Designing a nanobody against a lipoyl-binding domain

The target is a lipoyl-binding domain-containing protein from Rhodospirillales, and the sequence used may be just one domain of it. The binder is a nanobody (VHH) of 122 residues. Every structure and binding outcome here is computed, and none has been measured.

Target sequence: MIKVLAVPSYGYNVEKVNITRLLKEPGEDFALDEPLYELETEKVAQEVEAPFAARLVRWWVAEGDVVPVGAPVADVEVEG

Starting nanobody: QVQLQESGGGLVQAGGSLRLSCAKSGRSLSDYVIGWFRQAPGKEREFVAAISRDGDPTNYADSVKGRFTILRDKGMNTAYLQMNSLEPEDTAVYYCAAYDTAGGSADAGLFWGQGTQVTVSS

The two are predicted to dock like this:
């Protein structure tokens, strides 16, 4: 089953994030809580961890992208 | 430098259809992922639909799958959101956004339109 991971919310006054690093490659499996990518805002820098185990299908973003909160970041495949 | 203008919003009865447009001045939309987002009163802005730079991969929120279709015009300066089978919970201000890849361009960033109101009455 394909699921979409989205840019997480950081509060009402943060509308966008800068994607700083991608830590997985398409085809790679990952576990719950495994770091997937890094982002930063004007206030924070953060690793974003996997919310569940899956396999990376594709990134919608590249390193250096400025992306709105809630936008797709990745398609992932969850075993059914 | 990038200017987005939404249009096509309005009042429509439940079960009806609307087509939103997002027109860009300046550089071609082909360099951008185009997304539609919406915000109902008292709620956070939520993702609705996105279309890749090349127009092949599309992505939809679960709440709109099968009802909404995002499209690009072949000239790549206009994107559309076709909304069918509208429900009262689709009532919101709809925003288009264009966001760039990190290609070293001075135009990199995130651009929003002003929003267009969609109201679905029962």
């Amino acid at each position: 089953m394909i699921k979409v991971l989205a840019v997480p919310s950081y509060g009402y006054n943060v509308e966008k994030v800068n994607i700083t690093r991608l830590l997985k490659e398409p085809g790679e499996d990952f576990a719950l809580d495994e770091p997937l990518y890094e982002l930063e805002t004007e206030k924070v820098a953060q690793e974003v961890e996997a919310p569940f185990a899956a396999r990376l299908v594709r990134w919608w973003v590249a390193e250096g992208d400025v992306v709105p909160v809630g936008a797709p970041v990745a398609d992932v495949e969850v075993e059914g | 430098q990038v200017q987005l203008q939404e249009s096509g919003g309005g009042l429509v009865q439940a079960g009806g259809s609307l087509r939103l447009s997002c027109a860009k001045s300046g550089r071609s939309l082909s360099d951008y992922v185009i997304g539609w987002f919406r915000q109902a009163p008292g709620k956070e802005r939520e993702f609705v639909a996105a279309i890749s730079r090349d127009g092949d991969p599309t992505n939809y929120a679960d709440s709109v799958k099968g009802r909404f279709t995002i499209l690009r015009d072949k000239g790549m300066n206009t994107a559309y959101l076709q909304m069918n089978s509208l429900e009262p919970e689709d009532t919101a201000v709809y925003y288009c956004a264009a966001y760039d890849t990190a290609g070293g361009s001075a135009d990199a960033g995130l651009f929003w339109g002003q929003g267009t109101q969609v109201t679905v009455s029962s």

The target site combines strands and loops. It offers nonpolar surface at V4, W60, V66, V67, P68, A71 and P72, alongside the charged residues E15, K16, R58, D65 and D75.

Nanobody positions are numbered sequentially along the chain, without an antibody numbering scheme. All mutations are in the nanobody, and each variant is made from and compared with the incumbent, the best design so far.

Is the T101S variant predicted to outperform the starting design at binding?

Result: No, they perform alike. In CDR3, T101 only grazes the target's D65, and the smaller serine makes similarly faint contact with target W60, V61, A62 and D65. Elsewhere, nanobody A50 gains contact with target W60, while nanobody N59 loses target P72. The threonine methyl group seems to contribute little, and the starting design remains the incumbent.

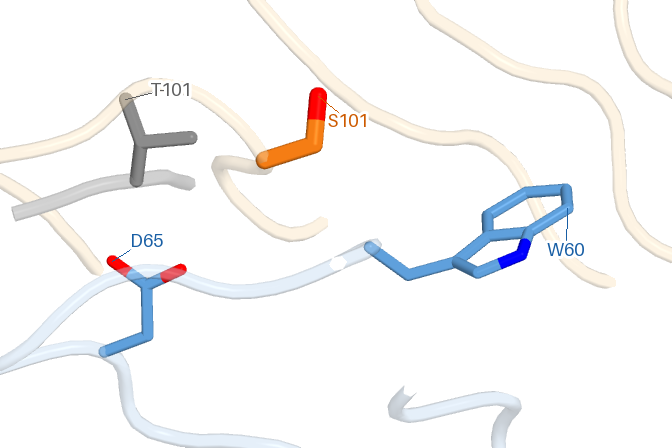
T101S near target W60 and D65, with the old binder laid onto the new pose and the old side chain in gray, the new one in orange and target residues in blue. Throughout, dashed lines are the polar contacts of just the one model drawn; the discussion ignores those that don't recur across predictions.

After L110V, is the nanobody expected to bind more or less avidly?

Result: Less avidly, it seems. L110 in CDR3 rests against the target's K16 and P68, whereas the valine variant cannot be placed reliably on the target. Valine is also nonpolar but is a carbon shorter, so it may fail to reach the proline ring and the lysine's hydrocarbon stem. L110 stays.

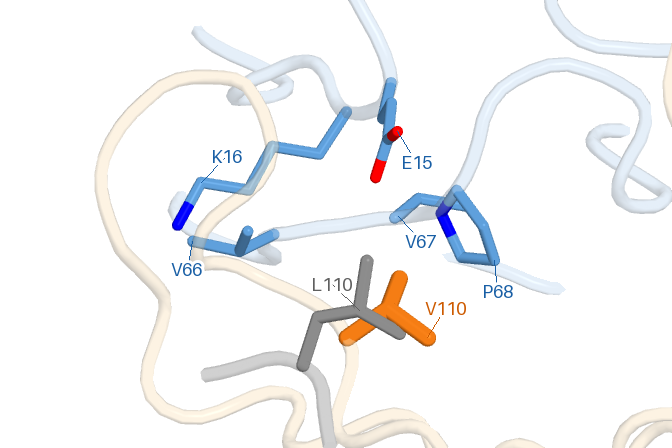
L110V, with the variant laid onto the earlier design's pose, near target E15, K16, V66, V67 and P68.

Should I prioritize N59F+A102H when choosing which binders to make?

Result: There is no particular reason to, as predicted binding is unchanged. N59 in CDR2 touches target V4, W60 and P72 and hydrogen bonds to D75. Phenylalanine keeps the nonpolar contacts but cannot make that bond. In CDR3, A102 has a backbone hydrogen bond to target D65, while histidine merely brushes A62 and D65. Framework residue F47 gains contact with target A71. Gains and losses may cancel, but the mutations cannot be judged separately, and neither is kept.

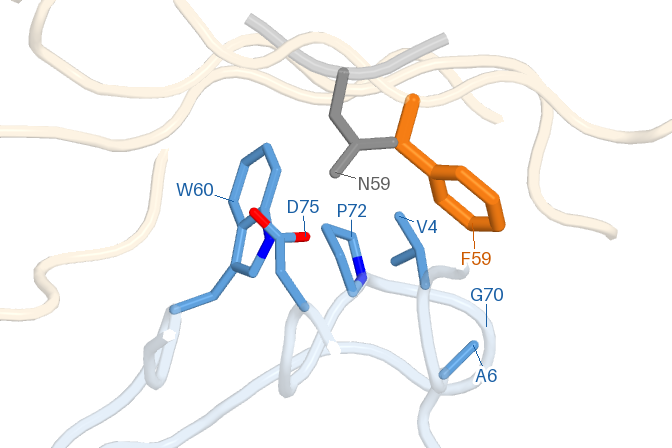
N59F among target V4, A6, W60, G70, P72 and D75.

Does P57M reduce predicted binding to the target?

Result: No, it increases it. P57 in CDR2 contacts target W60, and methionine retains that contact while also reaching R58. Its long, flexible side chain suits both a tryptophan ring and the hydrocarbon part of an arginine, which may explain the gain. Nanobody F47 also picks up target A71, and nanobody A50 picks up W60. The P57M variant becomes the incumbent.

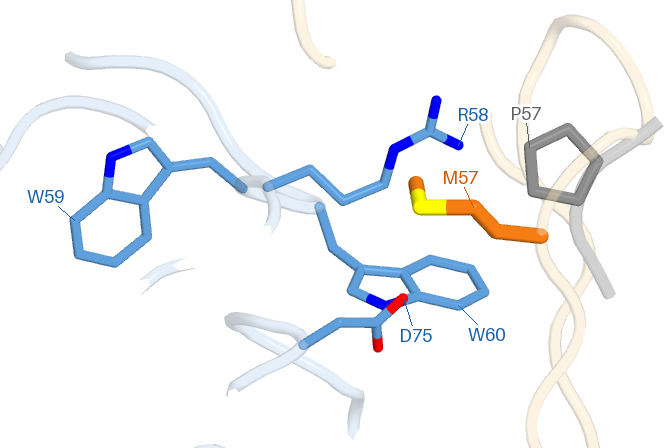
P57M beside target R58, W59, W60 and D75.

How would you describe the predicted impact of I51V on binding?

Result: Negligible, most likely. Isoleucine and valine at this CDR2 position both have only glancing contact with target W60, so trimming a carbon probably takes little from the interface. The incumbent keeps I51.

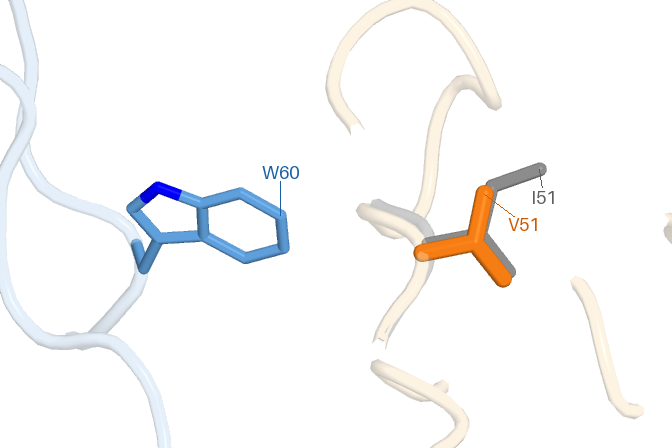
I51V near target W60.

Is the D100Y variant predicted to outperform the incumbent?

Result: No, the two perform alike. D100 in CDR3 lies at the fringe of target D65, and tyrosine gets no more involved, although the neighboring T101 gains contact with target A62. Removing a negative charge near an aspartate might seem helpful, but this swap brings no evident benefit. It is not carried forward.

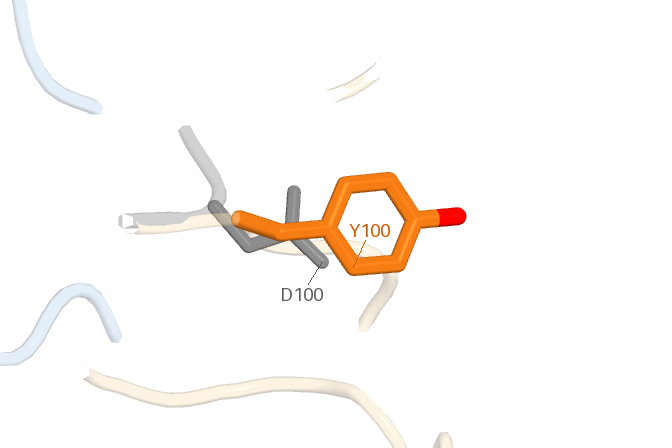
D100Y, with no target residue close enough to be drawn.

After N59I, is binding expected to be more or less avid?

Result: Less avid, it seems. In the incumbent, N59 sits against target V4, W60 and P72, and with isoleucine the model finds no dependable binding arrangement. A simple need for polarity is an unlikely explanation, since phenylalanine was tolerated here alongside A102H. Shape may matter more: asparagine and phenylalanine both end in flat groups, whereas isoleucine branches next to the backbone. N59 is retained.

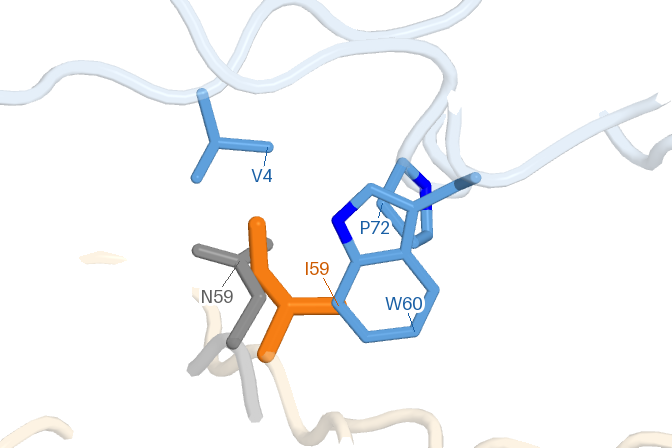
N59I with target V4, W60 and P72.

Should L110S be a priority when choosing binders to make?

Result: No, deprioritize it, because predicted binding falls sharply. The incumbent's L110 lies against target K16, V66 and P68, and the serine variant has no trustworthy docked position. Serine gives up both length and nonpolar surface. Its larger penalty compared with valine suggests that this patch needs a substantial hydrophobic side chain, so leucine stays.

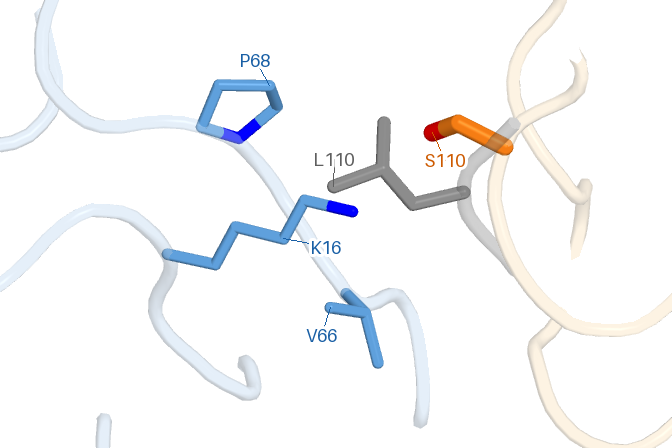
L110S with target K16, V66 and P68.

Does D100N+T101R reduce predicted binding?

Result: No, binding increases. Where D100 only skims target D65, N100 forms a backbone-to-backbone hydrogen bond with target V66. T101 leans on D65 in the incumbent, while R101 lies against target G64 and makes a backbone hydrogen bond to D65. CDR3 thus appears better fastened along this target strand. The pair also removes a negative charge and adds a positive one near an acidic residue, which may help, although R101 shows no salt bridge. Credit belongs to the pair, and both mutations join P57M in the new incumbent.

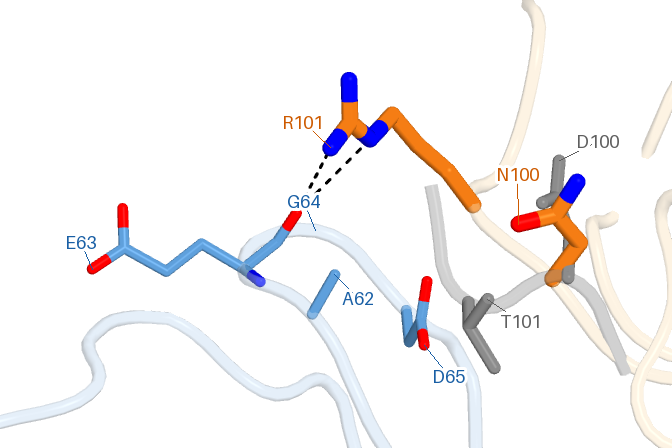
D100N+T101R, with the old binder laid onto the new pose, near target A62, E63, G64 and D65.

What is the predicted impact of M57V on binding?

Result: Negative, most likely. Valine still touches target R58 and W60, as methionine does, but nanobody F47 loses target A71. The local contacts alone do not explain the decline. Since methionine also beats proline, a longer, more flexible side chain may let the nanobody settle better against the target. M57 stays.

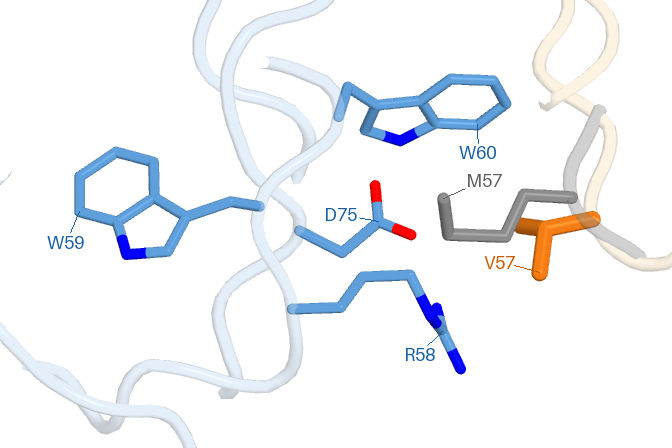
M57V beside target R58, W59, W60 and D75.

Is the V33L variant predicted to bind better than the incumbent?

Result: Yes, it outperforms it. Both valine and leucine at this CDR1 position contact target W60, and with leucine, nanobody Y99 gains contact with target V66. The extra reach plausibly gives a snugger fit against the broad tryptophan ring. V33L is carried forward, so the incumbent is now V33L+P57M+D100N+T101R.

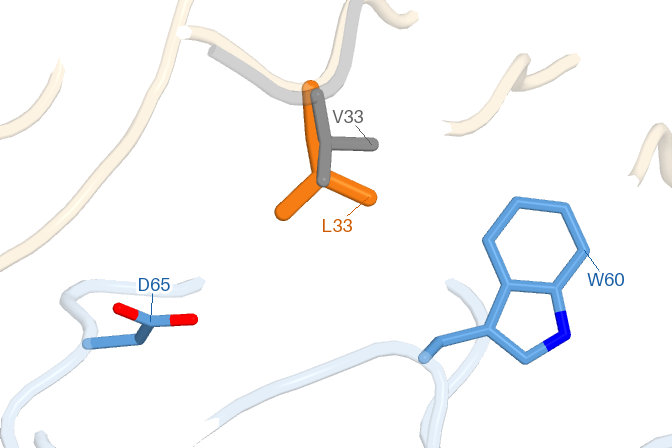
V33L near target W60 and D65.

After S52Y+G109R, is the nanobody expected to bind more or less avidly?

Result: Much less avidly, it seems. In CDR2, tyrosine contacts target W60 just as S52 does. In CDR3, G109 grazes target V66, but arginine finds no consistent partner. The salt bridge from nanobody R53 to target D65 disappears, as do the contacts of nanobody F47 with target A71 and nanobody Y99 with target V66. Nanobody F37 picks up A71 instead. Replacing two small residues with large ones may shift the interface, but this variant cannot apportion the blame. Neither mutation is kept.

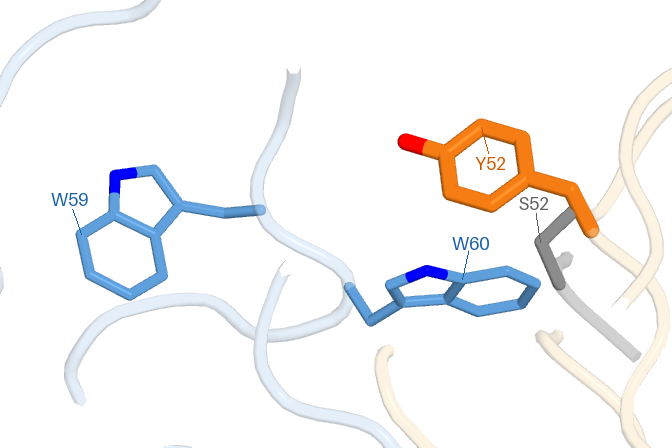
S52Y beside target W59 and W60.

Should I put A50Y+Y99F high on the list of binders to make?

Result: No, deprioritize it, as predicted binding drops steeply. In the incumbent, A50 in CDR2 touches target P72, and Y99 in CDR3 covers target V66, V67 and P68. With both mutations, the placement of the nanobody becomes uncertain. A tyrosine may be too large for the alanine's space, or the hydroxyl of Y99 may matter, and the two effects cannot be separated here. The incumbent stands.

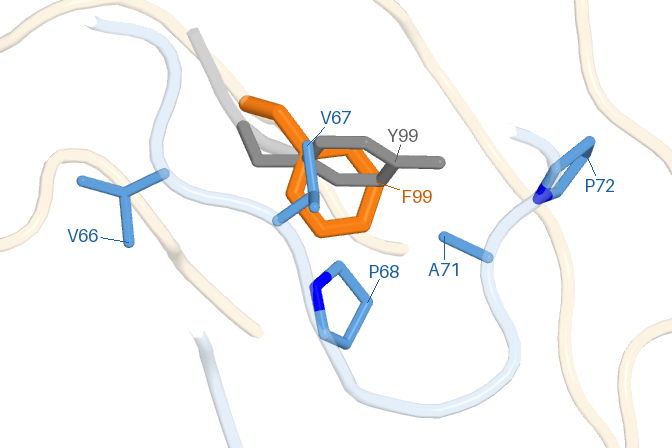
Y99F near target V66, V67, P68, A71 and P72.

Does Y99W reduce predicted binding to the target?

Result: No, binding holds. Tryptophan preserves the tyrosine's contacts with target V66, V67 and P68 and extends to A71. This nonpolar patch apparently accepts either large aromatic ring, so the tyrosine hydroxyl itself seems dispensable. That casts some suspicion on A50Y in the previous variant, without settling the matter. With no clear gain, Y99 is retained.

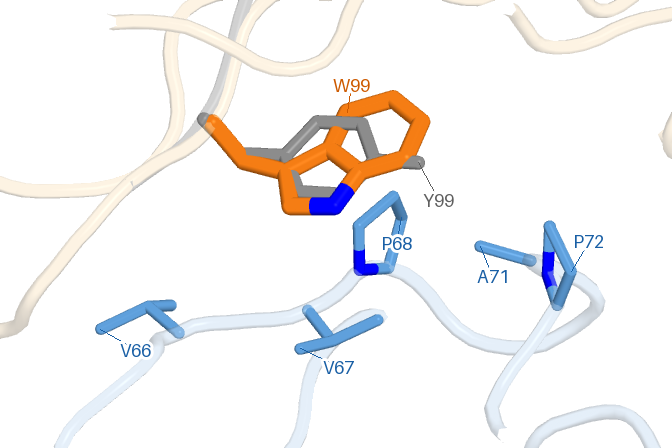
Y99W against target V66, V67, P68, A71 and P72.

How would you describe the expected impact of Y99N?

Result: Strongly negative, most likely. Asparagine touches target V66 and hydrogen bonds to its backbone, but gives up the tyrosine's contacts with V67 and P68. Nanobody F47 also loses target A71. The new bond seems a poor exchange for an aromatic ring covering nonpolar surface, and Y99 stays.

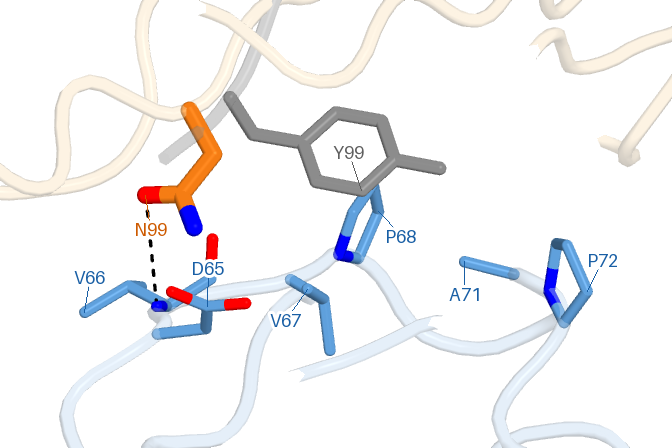
Y99N near target D65, V66, V67, P68, A71 and P72.

Is the S52Y variant predicted to outperform the incumbent?

Result: No, it underperforms by a wide margin. Tyrosine, like serine, touches target W60, yet nanobody R53 loses its salt bridge to target D65. Nanobody Y99 also loses contact with target V66, and nanobody N100 loses its backbone hydrogen bond to that residue. The bulky ring probably pushes the loops out of position. S52Y alone is therefore enough to cause a large predicted loss, while the effect of G109R remains unknown. S52 is kept.

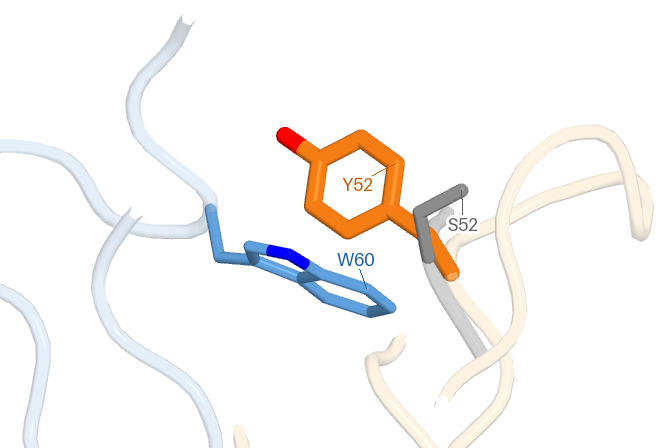
S52Y beside target W60.

The best design overall is V33L+P57M+D100N+T101R. It is predicted to bind far better than the starting nanobody, and its interface is modelled with confidence.

Final nanobody: QVQLQESGGGLVQAGGSLRLSCAKSGRSLSDYLIGWFRQAPGKEREFVAAISRDGDMTNYADSVKGRFTILRDKGMNTAYLQMNSLEPEDTAVYYCAAYNRAGGSADAGLFWGQGTQVTVSS

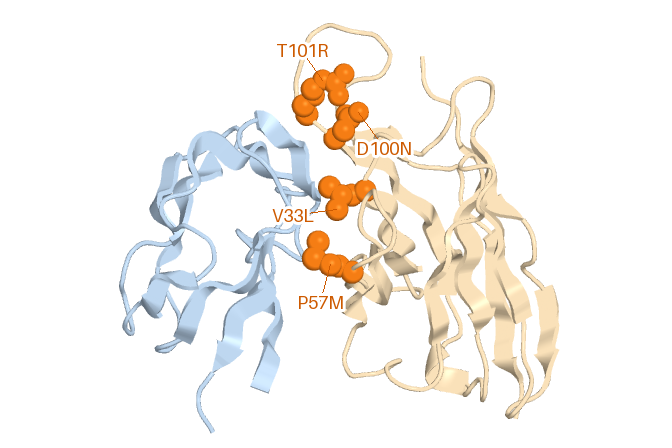
The whole final complex, with the target in pale blue, the nanobody in pale orange and the side chains that differ from the start as orange spheres.

What does this target want from a binder? The predictions favor close packing around target W60, using leucine at nanobody position 33, a long, flexible methionine at 57, a small serine at 52 and an asparagine at 59. Across target V66 to P68, they favor a large aromatic residue at nanobody position 99, either tyrosine or tryptophan, with leucine at 110 reaching target K16 and P68. Nanobody F37, F47, A50 and W112 complete the modelled nonpolar cover from target P68 to P72.

The favored polar contacts are backbone hydrogen bonds from nanobody N100, R101 and A102 to the target's G64 to V66 stretch, together with salt bridges from nanobody R53 to target D65 and from nanobody R45 to target E15. The predictions argue against shortening the side chains at nanobody positions 57 and 110, placing isoleucine at 59, trading the ring at 99 for a small polar group, or adding tyrosine's bulk at 52. They also disfavor A50Y+Y99F as a pair.